A designed minibinder against ribosomal protein S13

The surface that the binder covers on 30S ribosomal protein S13 from Actinomycetota has three parts: an extended segment near the N-terminus, the helix that follows it, and a basic patch formed by residues later in the chain. The binder is a helical protein of 94 residues. Everything said here about structure and binding comes from computation, and none of it has been measured.

The target sequence is: MADTNPQLNLTPEQRQAALAKAAEVRRARKEMLDAVAAGTLSLAEVFDRDDDVAKRTKVKRLLMALPGVGKVRCQSLMEVAGIPENRRVGGLGKNQKAQLLDLTA

The starting binder sequence is: SKKKENLKILADFYAIIDKLDKQKDPKKAKKYKKKYLKDIKKLIKKAMKNASKKLRKLLRKFLREYRKFVKSKSNNGSDDLFDLISEMLDEVEQ

Backbone model:
Amino acid sequence: MADTNPQLNLTPEQRQAALAKAAEVRRARKEMLDAVAAGTLSLAEVFDRDDDVAKRTKVKRLLMALPGVGKVRCQSLMEVAGIPENRRVGGLGKNQKAQLLDLTA
Amino acid sequence: SKKKENLKILADFYAIIDKLDKQKDPKKAKKYKKKYLKDIKKLIKKAMKNASKKLRKLLRKFLREYRKFVKSKSNNGSDDLFDLISEMLDEVEQ
């Protein structure tokens, strides 16, 4: 049943839907990042995705999934590309994406 | 059970943040953020009764981030809250 007021009053169905959605997002993000780590999904491919899982992932977390990119290298990549520490993939500009692709090639 | 109760609380957090994330009207979004703060504090207090040390730390961080979200003009704060809910779910389901 749809909630028609701002007061918190969830039905059991709304709670189950919320938990199911949260679990789906967690699994999808893990799957994406595992594929990046395995080399089966490229950084360019992630940048081209329009789904919320890709767009809402922190750039830091995505870069650190890449082989050979730890905390120090990730910080360096983001500094060179002019990307704030808390930036998410969906908030990257065209030039920032291009620069990350060049730096990680 | 205590795990079931905490899962219900985390579901309520998710539903609140999801509603706020989907609210297009900035005036309504700000109004609802303020209204839900009372509900968030009540739910956190309830969860603290049965929370592990790590979960209590995450709950405190969630409240801090939610308060920032209430004051923020940016819509980016909801993503940080979703991330924290995910961490709390991992802790409870463990």
């Amino acid at each position: 049943m749809a909630d028609t007021n701002p007061q918190l009053n969830l039905t059991p169905e709304q709670r189950q839907a919320a938990l199911a959605k949260a679990a789906e997002v967690r699994r999808a993000r893990k799957e994406m990042l595992d594929a990046v780590a395995a080399g089966t999904l490229s950084l360019a491919e992630v940048f081209d995705r329009d789904d919320d899982v890709a767009k809402r992932t922190k750039v830091k977390r995505l870069l650190m999934a890449l082989p050979g990119v730890g905390k120090v290298r990730c910080q360096s990549l983001m500094e060179v590309a002019g990307i704030p520490e808390n930036r998410r993939v969906g908030g990257l500009g065209k030039n920032q994406k291009a620069q990350l692709l060049d730096l990680t090639a | 059970s205590k795990k079931k109760e905490n899962l219900k609380i985390l579901a309520d957090f998710y539903a609140i943040i999801d509603k706020l994330d989907k609210q297009k009207d900035p005036k309504k979004a700000k109004k609802y953020k303020k209204k839900y703060l009372k509900d968030i504090k009540k739910l956190i207090k309830k969860a603290m009764k049965n929370a592990s040390k790590k979960l209590r730390k995450l709950l405190r961080k969630f409240l801090r981030e939610y308060r920032k979200f209430v004051k923020s003009k940016s819509n980016n704060g909801s993503d940080d809250l979703f991330d924290l809910i995910s961490e709390m779910l991992d802790e409870v389901e463990q």

At the start, binder helices 1 and 2 enclose P6, L8 and L10 of the target's N-terminal segment. Helix 1 also lies along the target helix from R15 to A22. Helix 4 meets target R26 and presents D79, D80 and D83 to the basic patch of R56, K58 and R88. Each design is compared with the baseline, the best sequence up to that point. All edits are to the binder.

The first design combines D79E, D80K and S86G and is predicted to destabilize the complex greatly. No reliable binding pose emerges. In the baseline, binder D79 forms salt bridges with target R56 and R88, D80 pairs with K58 and R88, and S86 rests against R26. A lysine facing this positive patch is a likely source of repulsion, although the longer acid at 79 and a helix-weakening glycine may contribute.

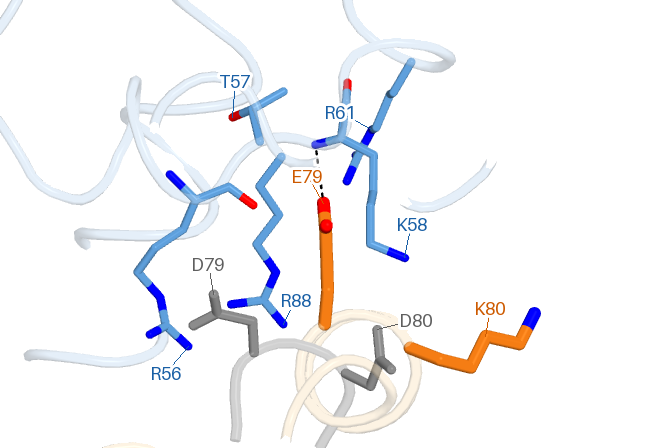
D79E and D80K near target R56, K58 and R88, with old side chains in gray, new ones in orange and target residues in blue. Dashes in these pictures mark polar contacts in a single prediction; only those that persist from model to model count as bonds in the text.

With Y14V, Y32M and S86T, the modelled interface is about as good as before, and the baseline stands. Binder Y14 spans target A18, K21 and A22, whereas valine reaches only A18. Methionine gives up the contact of Y32 with target P6, and threonine stays against R26. Binder D21 loses its salt bridge to target R56, but new contacts may compensate: binder L7 with target L19, D18 with K21, and F82 with A22.

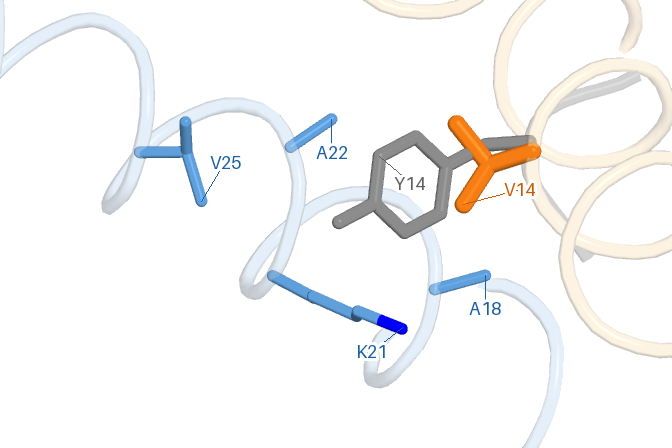
Y14V beside target A18, K21, A22 and V25.

L7A, D80E and D83T together are predicted to destabilize the complex severely. The binder has no dependable placement. Its L7 only grazes target L19 in the baseline, so suspicion falls on the acids. Threonine removes a charge that pairs with target R88, and glutamate, though still negative, may put its carboxylate in the wrong place for K58 and R88.

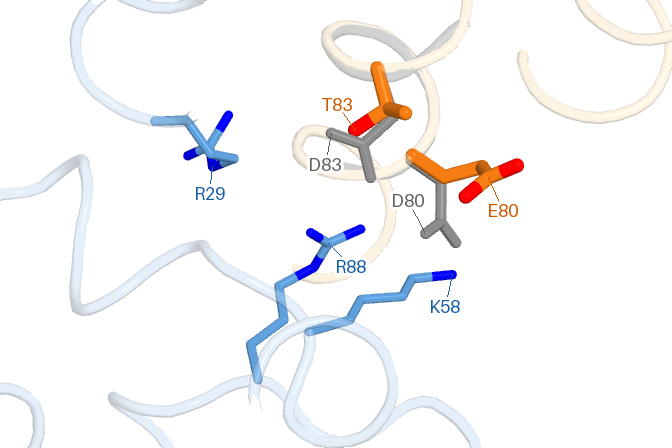
D83T and D80E, laid onto the earlier design's pose, with target R29, K58 and R88.

The next design carries D18E, K19R and S74G, and the modelled interface improves. None of the original residues holds a steady contact with the target. Now binder E18 forms a salt bridge with target K21, and binder R19 donates a hydrogen bond to the backbone of target Q7, while G74, in a loop, makes no lasting contact. The added reach of glutamate and arginine probably outweighs two apparent costs: binder K22 comes close to the like charge of target K21, and binder D21 loses its bridge to target R56. All three edits enter the baseline.

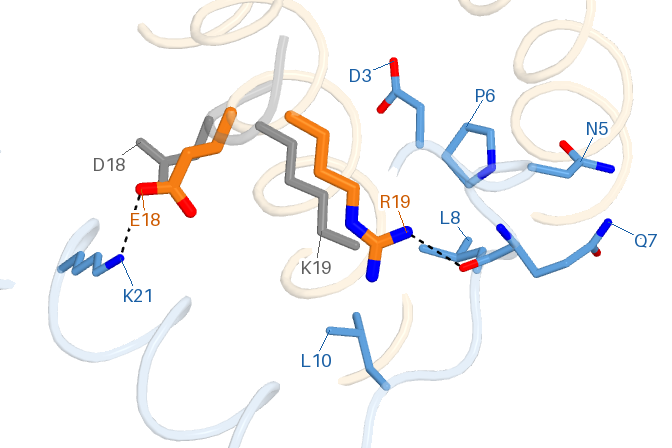
K19R and D18E with the target's N-terminal segment, including Q7, and target K21.

D80P, S86D and L89Y are predicted to cause a large destabilization. The model finds no convincing arrangement of the two chains. Proline removes the charge that pairs with target K58 and R88 and is apt to distort helix 4. The other two edits alter residues lying against target R26, and their share of the damage cannot be separated out.

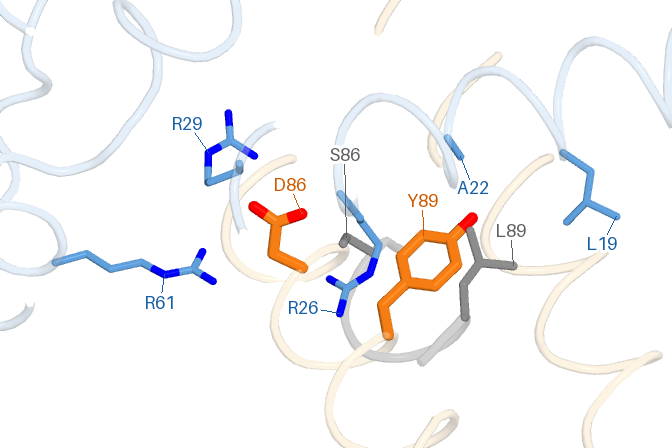
L89Y and S86D near target L19, A22, R26 and R29.

For K35T with D80Q, the modelled interface deteriorates sharply. Threonine packs against target N5 just as lysine does. Glutamine, however, loses the salt bridges to target K58 and R88 and finds no steady partner, and binder L89 slips off target R26. This suggests that a neutral polar group cannot stand in for the charge at position 80.

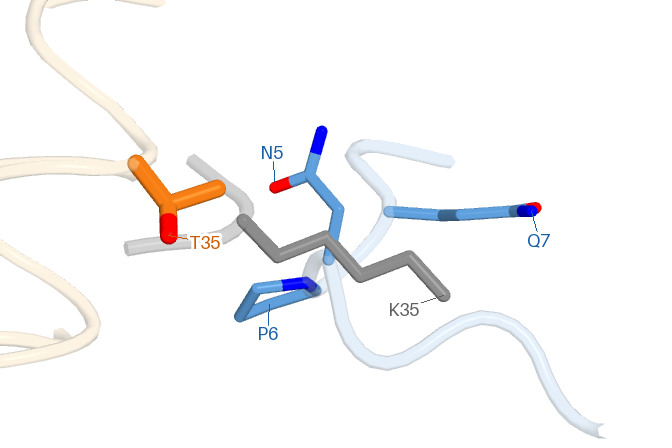
K35T beside target N5, P6 and Q7.

The combination of D12L, D21H and Y32F is predicted to destabilize the complex. Leucine keeps the packing of binder D12 against target L8 and L10 but cannot form its salt bridge with R15. Histidine gains a hydrogen bond to target R56, and phenylalanine loses touch with P6. Since the design containing Y32M also loses P6 at no net cost, the missing salt bridge is the more plausible cause.

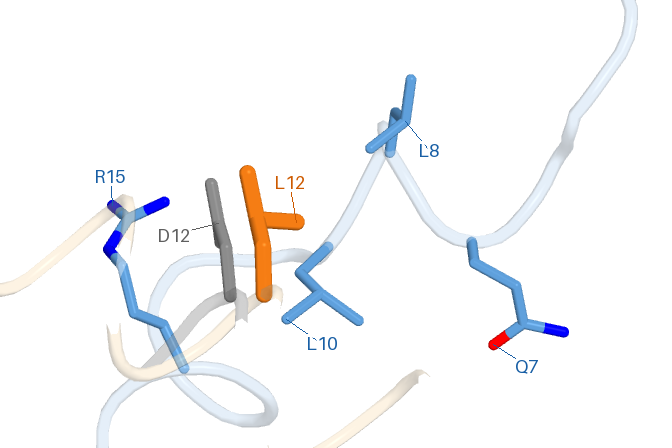
D12L among target Q7, L8, L10 and R15.

Y36F and D79E, both conservative edits, are predicted to destabilize the complex strongly. Phenylalanine still packs on target P6 and adds L8. Glutamate touches target R56 but makes neither of the salt bridges that aspartate makes with R56 and R88. Further along helix 4, binder S86 leaves target R26 as D90 settles against it. The basic patch seems sensitive to the length of an acid, though the missing tyrosine hydroxyl may also matter.

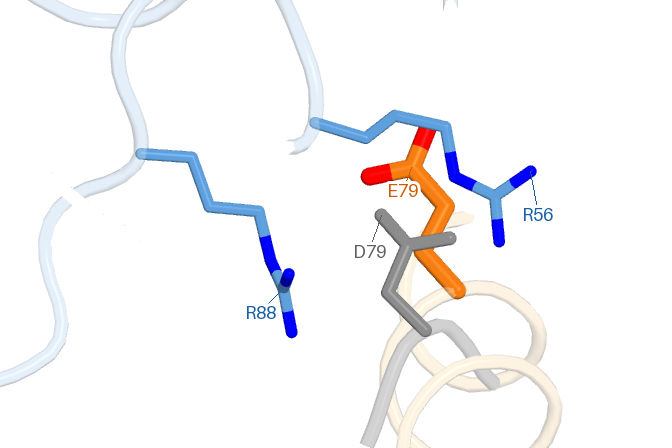
D79E with target R56 and R88.

When L7H, E18Q and R19F are introduced, the modelled interface deteriorates greatly. Histidine packs on target L19, and phenylalanine lies across target T4, N5 and P6. In exchange, the salt bridge to target K21 and the hydrogen bond to the Q7 backbone both disappear. Binder Y32 also leaves target P6, and binder L89 moves from target R26 to L19. The new packing appears to be a poor substitute for the polar links of binder E18 and R19.

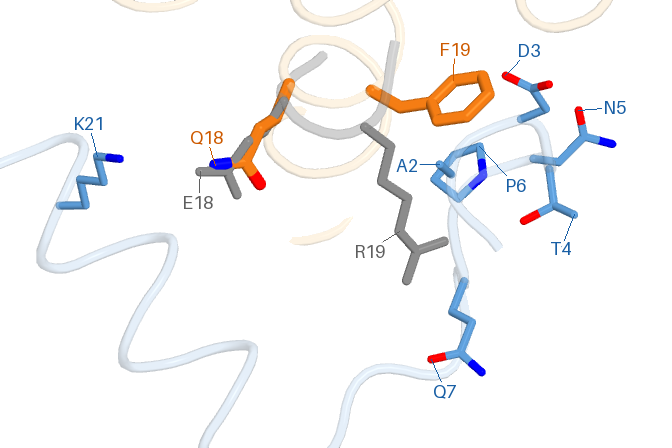
R19F and E18Q with target residues A2 to Q7 and K21.

A large predicted destabilization follows Y14L and D83T. Leucine retains target A18 and A22 but misses K21. Threonine reduces the salt bridge with target R88 to a hydrogen bond, and the return of binder D21 to target R56 does not make up for the losses. An earlier design tolerates valine at 14, so the lost charge at 83 is the likelier explanation.

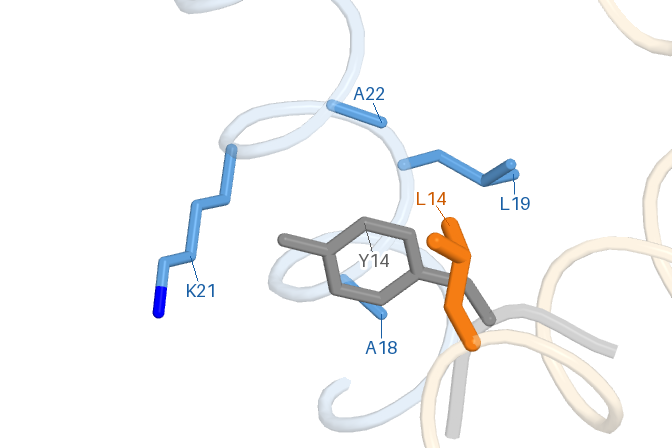
Y14L beside target A18, L19, K21 and A22.

With K35R, Y36F and E93R, the modelled interface deteriorates substantially. Arginine at 35 adds target P6 to the existing N5 contact, phenylalanine stays on P6, and binder D21 regains target R56. The clearest damage is at target R26, which loses both its salt bridge with binder E93 and its packing with L89. The new R93 merely brushes target L19, as might be expected if the like charge of R26 turns it away.

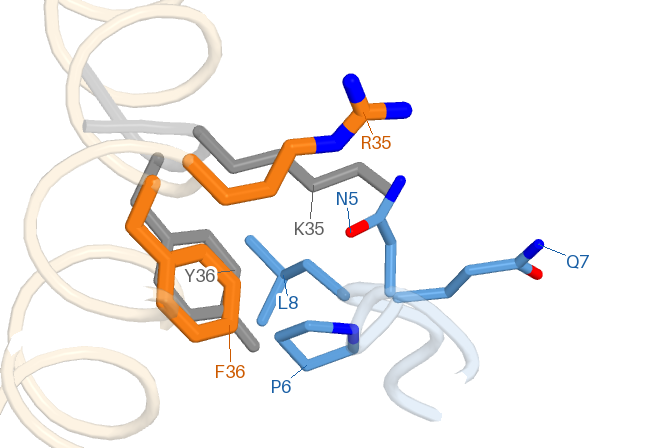
K35R and Y36F against target N5, P6, Q7 and L8.

K35Q with S86F is predicted to stabilize the complex greatly. Glutamine leaves target N5 and only skims P6. Where serine touches target R26 alone, phenylalanine covers A22, V25 and R26, a shelf of small nonpolar side chains and the aliphatic stem of an arginine. Binder D83 gains a salt bridge with target R29, and binder D21 recovers its bridge with R56. Burial of the shelf is the likely source of the gain, although neither edit is tested alone. Both are carried into the baseline.

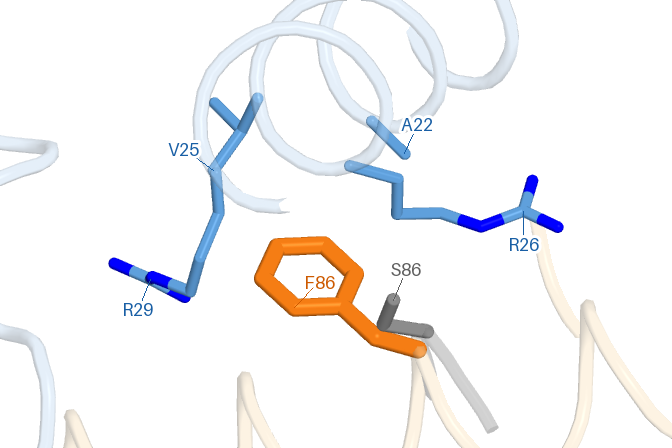
S86F with target A22, V25, R26 and R29.

D12S, A15P and E93K are predicted to destabilize the complex drastically. No trustworthy pose remains, and each edit offers a possible reason. Serine removes the acid paired with target R15, proline probably disrupts helix 1 where it packs on target L10, and lysine reverses the charge facing target R26.

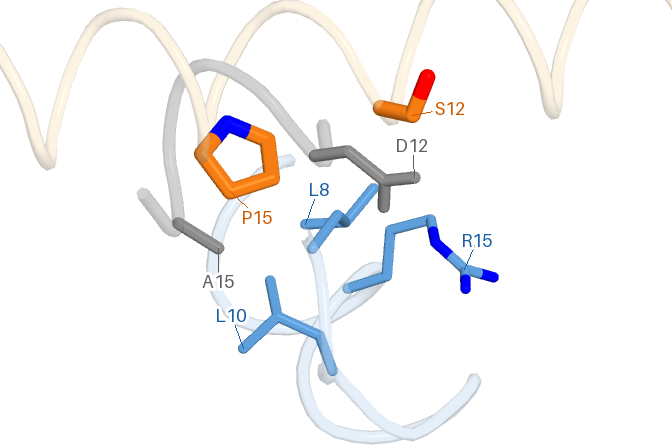
A15P and D12S near target L8, L10 and R15.

Under K8A and F86D, the modelled interface deteriorates. Alanine preserves the packing of binder K8 on target R15. Aspartate at 86 still touches target R26 and forms a salt bridge with R29, but it uncovers A22 and V25, and binder D83 loses its own bridge to R29. The new acid thus seems only to take over a neighbour's partner while giving up nonpolar contact.

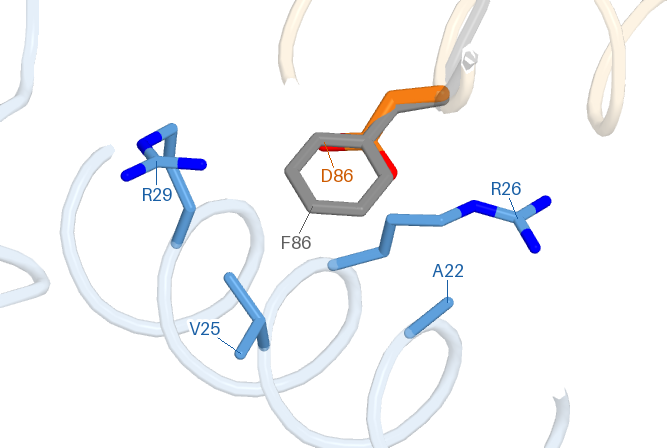
F86D beside target A22, V25, R26 and R29.

K31R and D39I leave the predicted stability essentially unchanged and are not kept. Arginine forms a salt bridge with target D3, where lysine has no steady partner, and isoleucine packs on target L8 as aspartate does. An ion pair so near the end of the chain may be too exposed and mobile to add much.

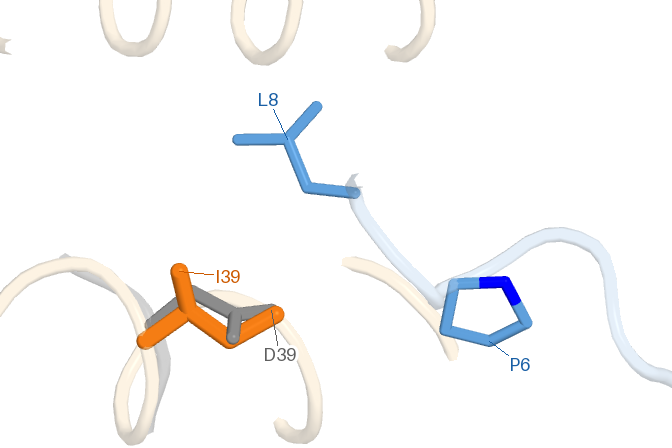
D39I near target P6 and L8.

The design with E18L, L43N and F86L is predicted to destabilize the complex. Leucine at 18 forfeits the salt bridge to target K21, even though binder K22 also moves away from that like charge. Asparagine loses the faint contact of binder L43 with target L8. Leucine at 86 reaches the same target A22, V25 and R26 as phenylalanine, so the lost salt bridge is the most visible cause, and it is unclear whether the ring itself matters.

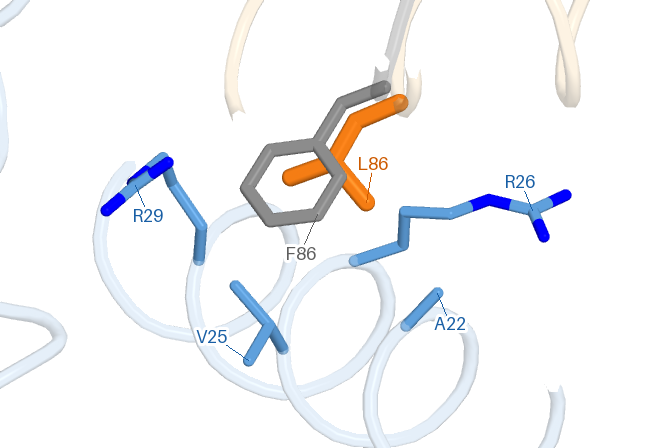
F86L against target A22, V25, R26 and R29.

A11N, K28E and Y36F make the modelled interface deteriorate steeply. Asparagine keeps target L19 but loses R15, and glutamate drops a marginal contact with target A2 and D3. In this baseline, binder Y36 packs on target P6 and hydrogen-bonds to its backbone; phenylalanine, lacking the hydroxyl, shifts to Q7. Binder K8, D12 and Y32 also lose their packing on target R15, L8 and P6, respectively. The hold on the whole segment seems to loosen, whether through crowding at 11, the lost hydrogen bond or both.

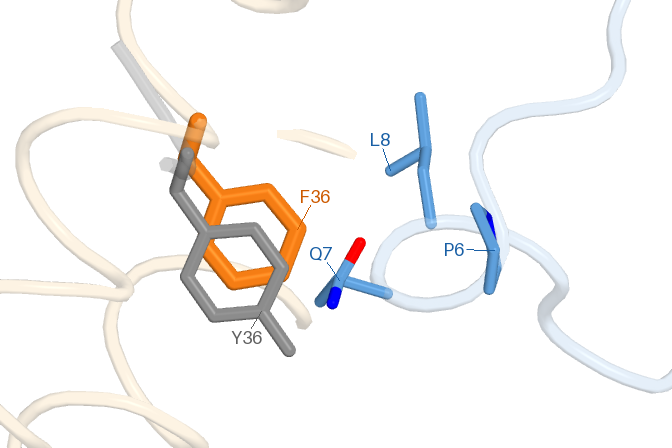
Y36F beside target P6, Q7 and L8.

With D39I and R64K, the modelled interface neither improves nor deteriorates appreciably, and the baseline is retained. Isoleucine again packs on target L8, position 64 in helix 3 has no steady target contact with either residue, and binder Y32 loses target P6. Both designs containing D39I suggest that a more hydrophobic residue there offers little.

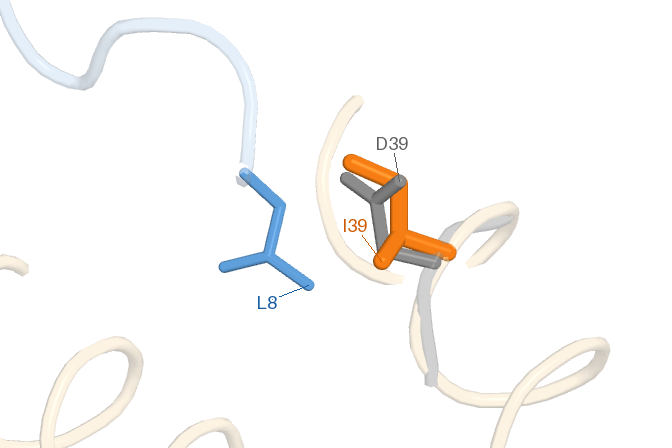
D39I with target L8.

The best design overall is the one that adds K35Q and S86F to D18E, K19R and S74G. Its interface is modelled with confidence, and it is predicted to form a much more stable complex than the starting binder.

Its sequence is: SKKKENLKILADFYAIIERLDKQKDPKKAKKYKKQYLKDIKKLIKKAMKNASKKLRKLLRKFLREYRKFVKSKGNNGSDDLFDLIFEMLDEVEQ

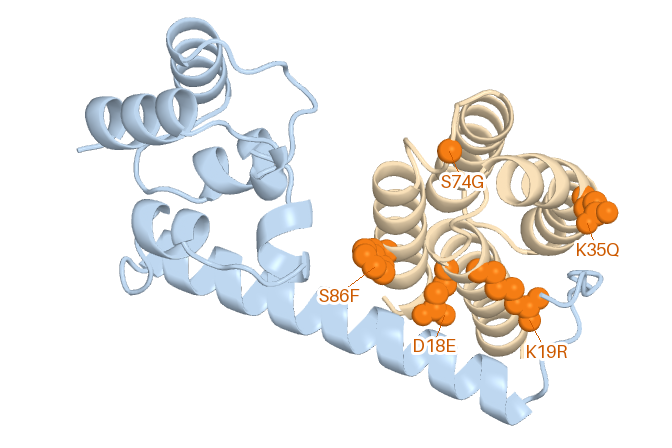
The final complex, with the target in pale blue, the binder in pale orange and the side chains that differ from the start as orange spheres.

Since the edits come in groups, the lessons for single positions are inferences. The predictions favor a binder that meets this target's positive charges with well-placed acids: aspartates at 79, 80 and 83 for target R56, K58, R88 and R29, D90 and E93 for target R26, D12 for target R15, and E18 for target K21. They also favor a large nonpolar side chain at 86, with phenylalanine the best supported, over target A22, V25 and R26. Along the target's N-terminal segment, they favor binder R19 and Y36, which can hydrogen-bond to the backbone, and on helix 1 the small alanines at 11 and 15. Binder positions 14, 32 and 39 appear more forgiving. The edits to avoid, on these predictions, are neutralizing or reversing the paired acids, lengthening the aspartates at 79 and 80, removing the hydroxyl at 36, and placing proline in a helix that contacts the target.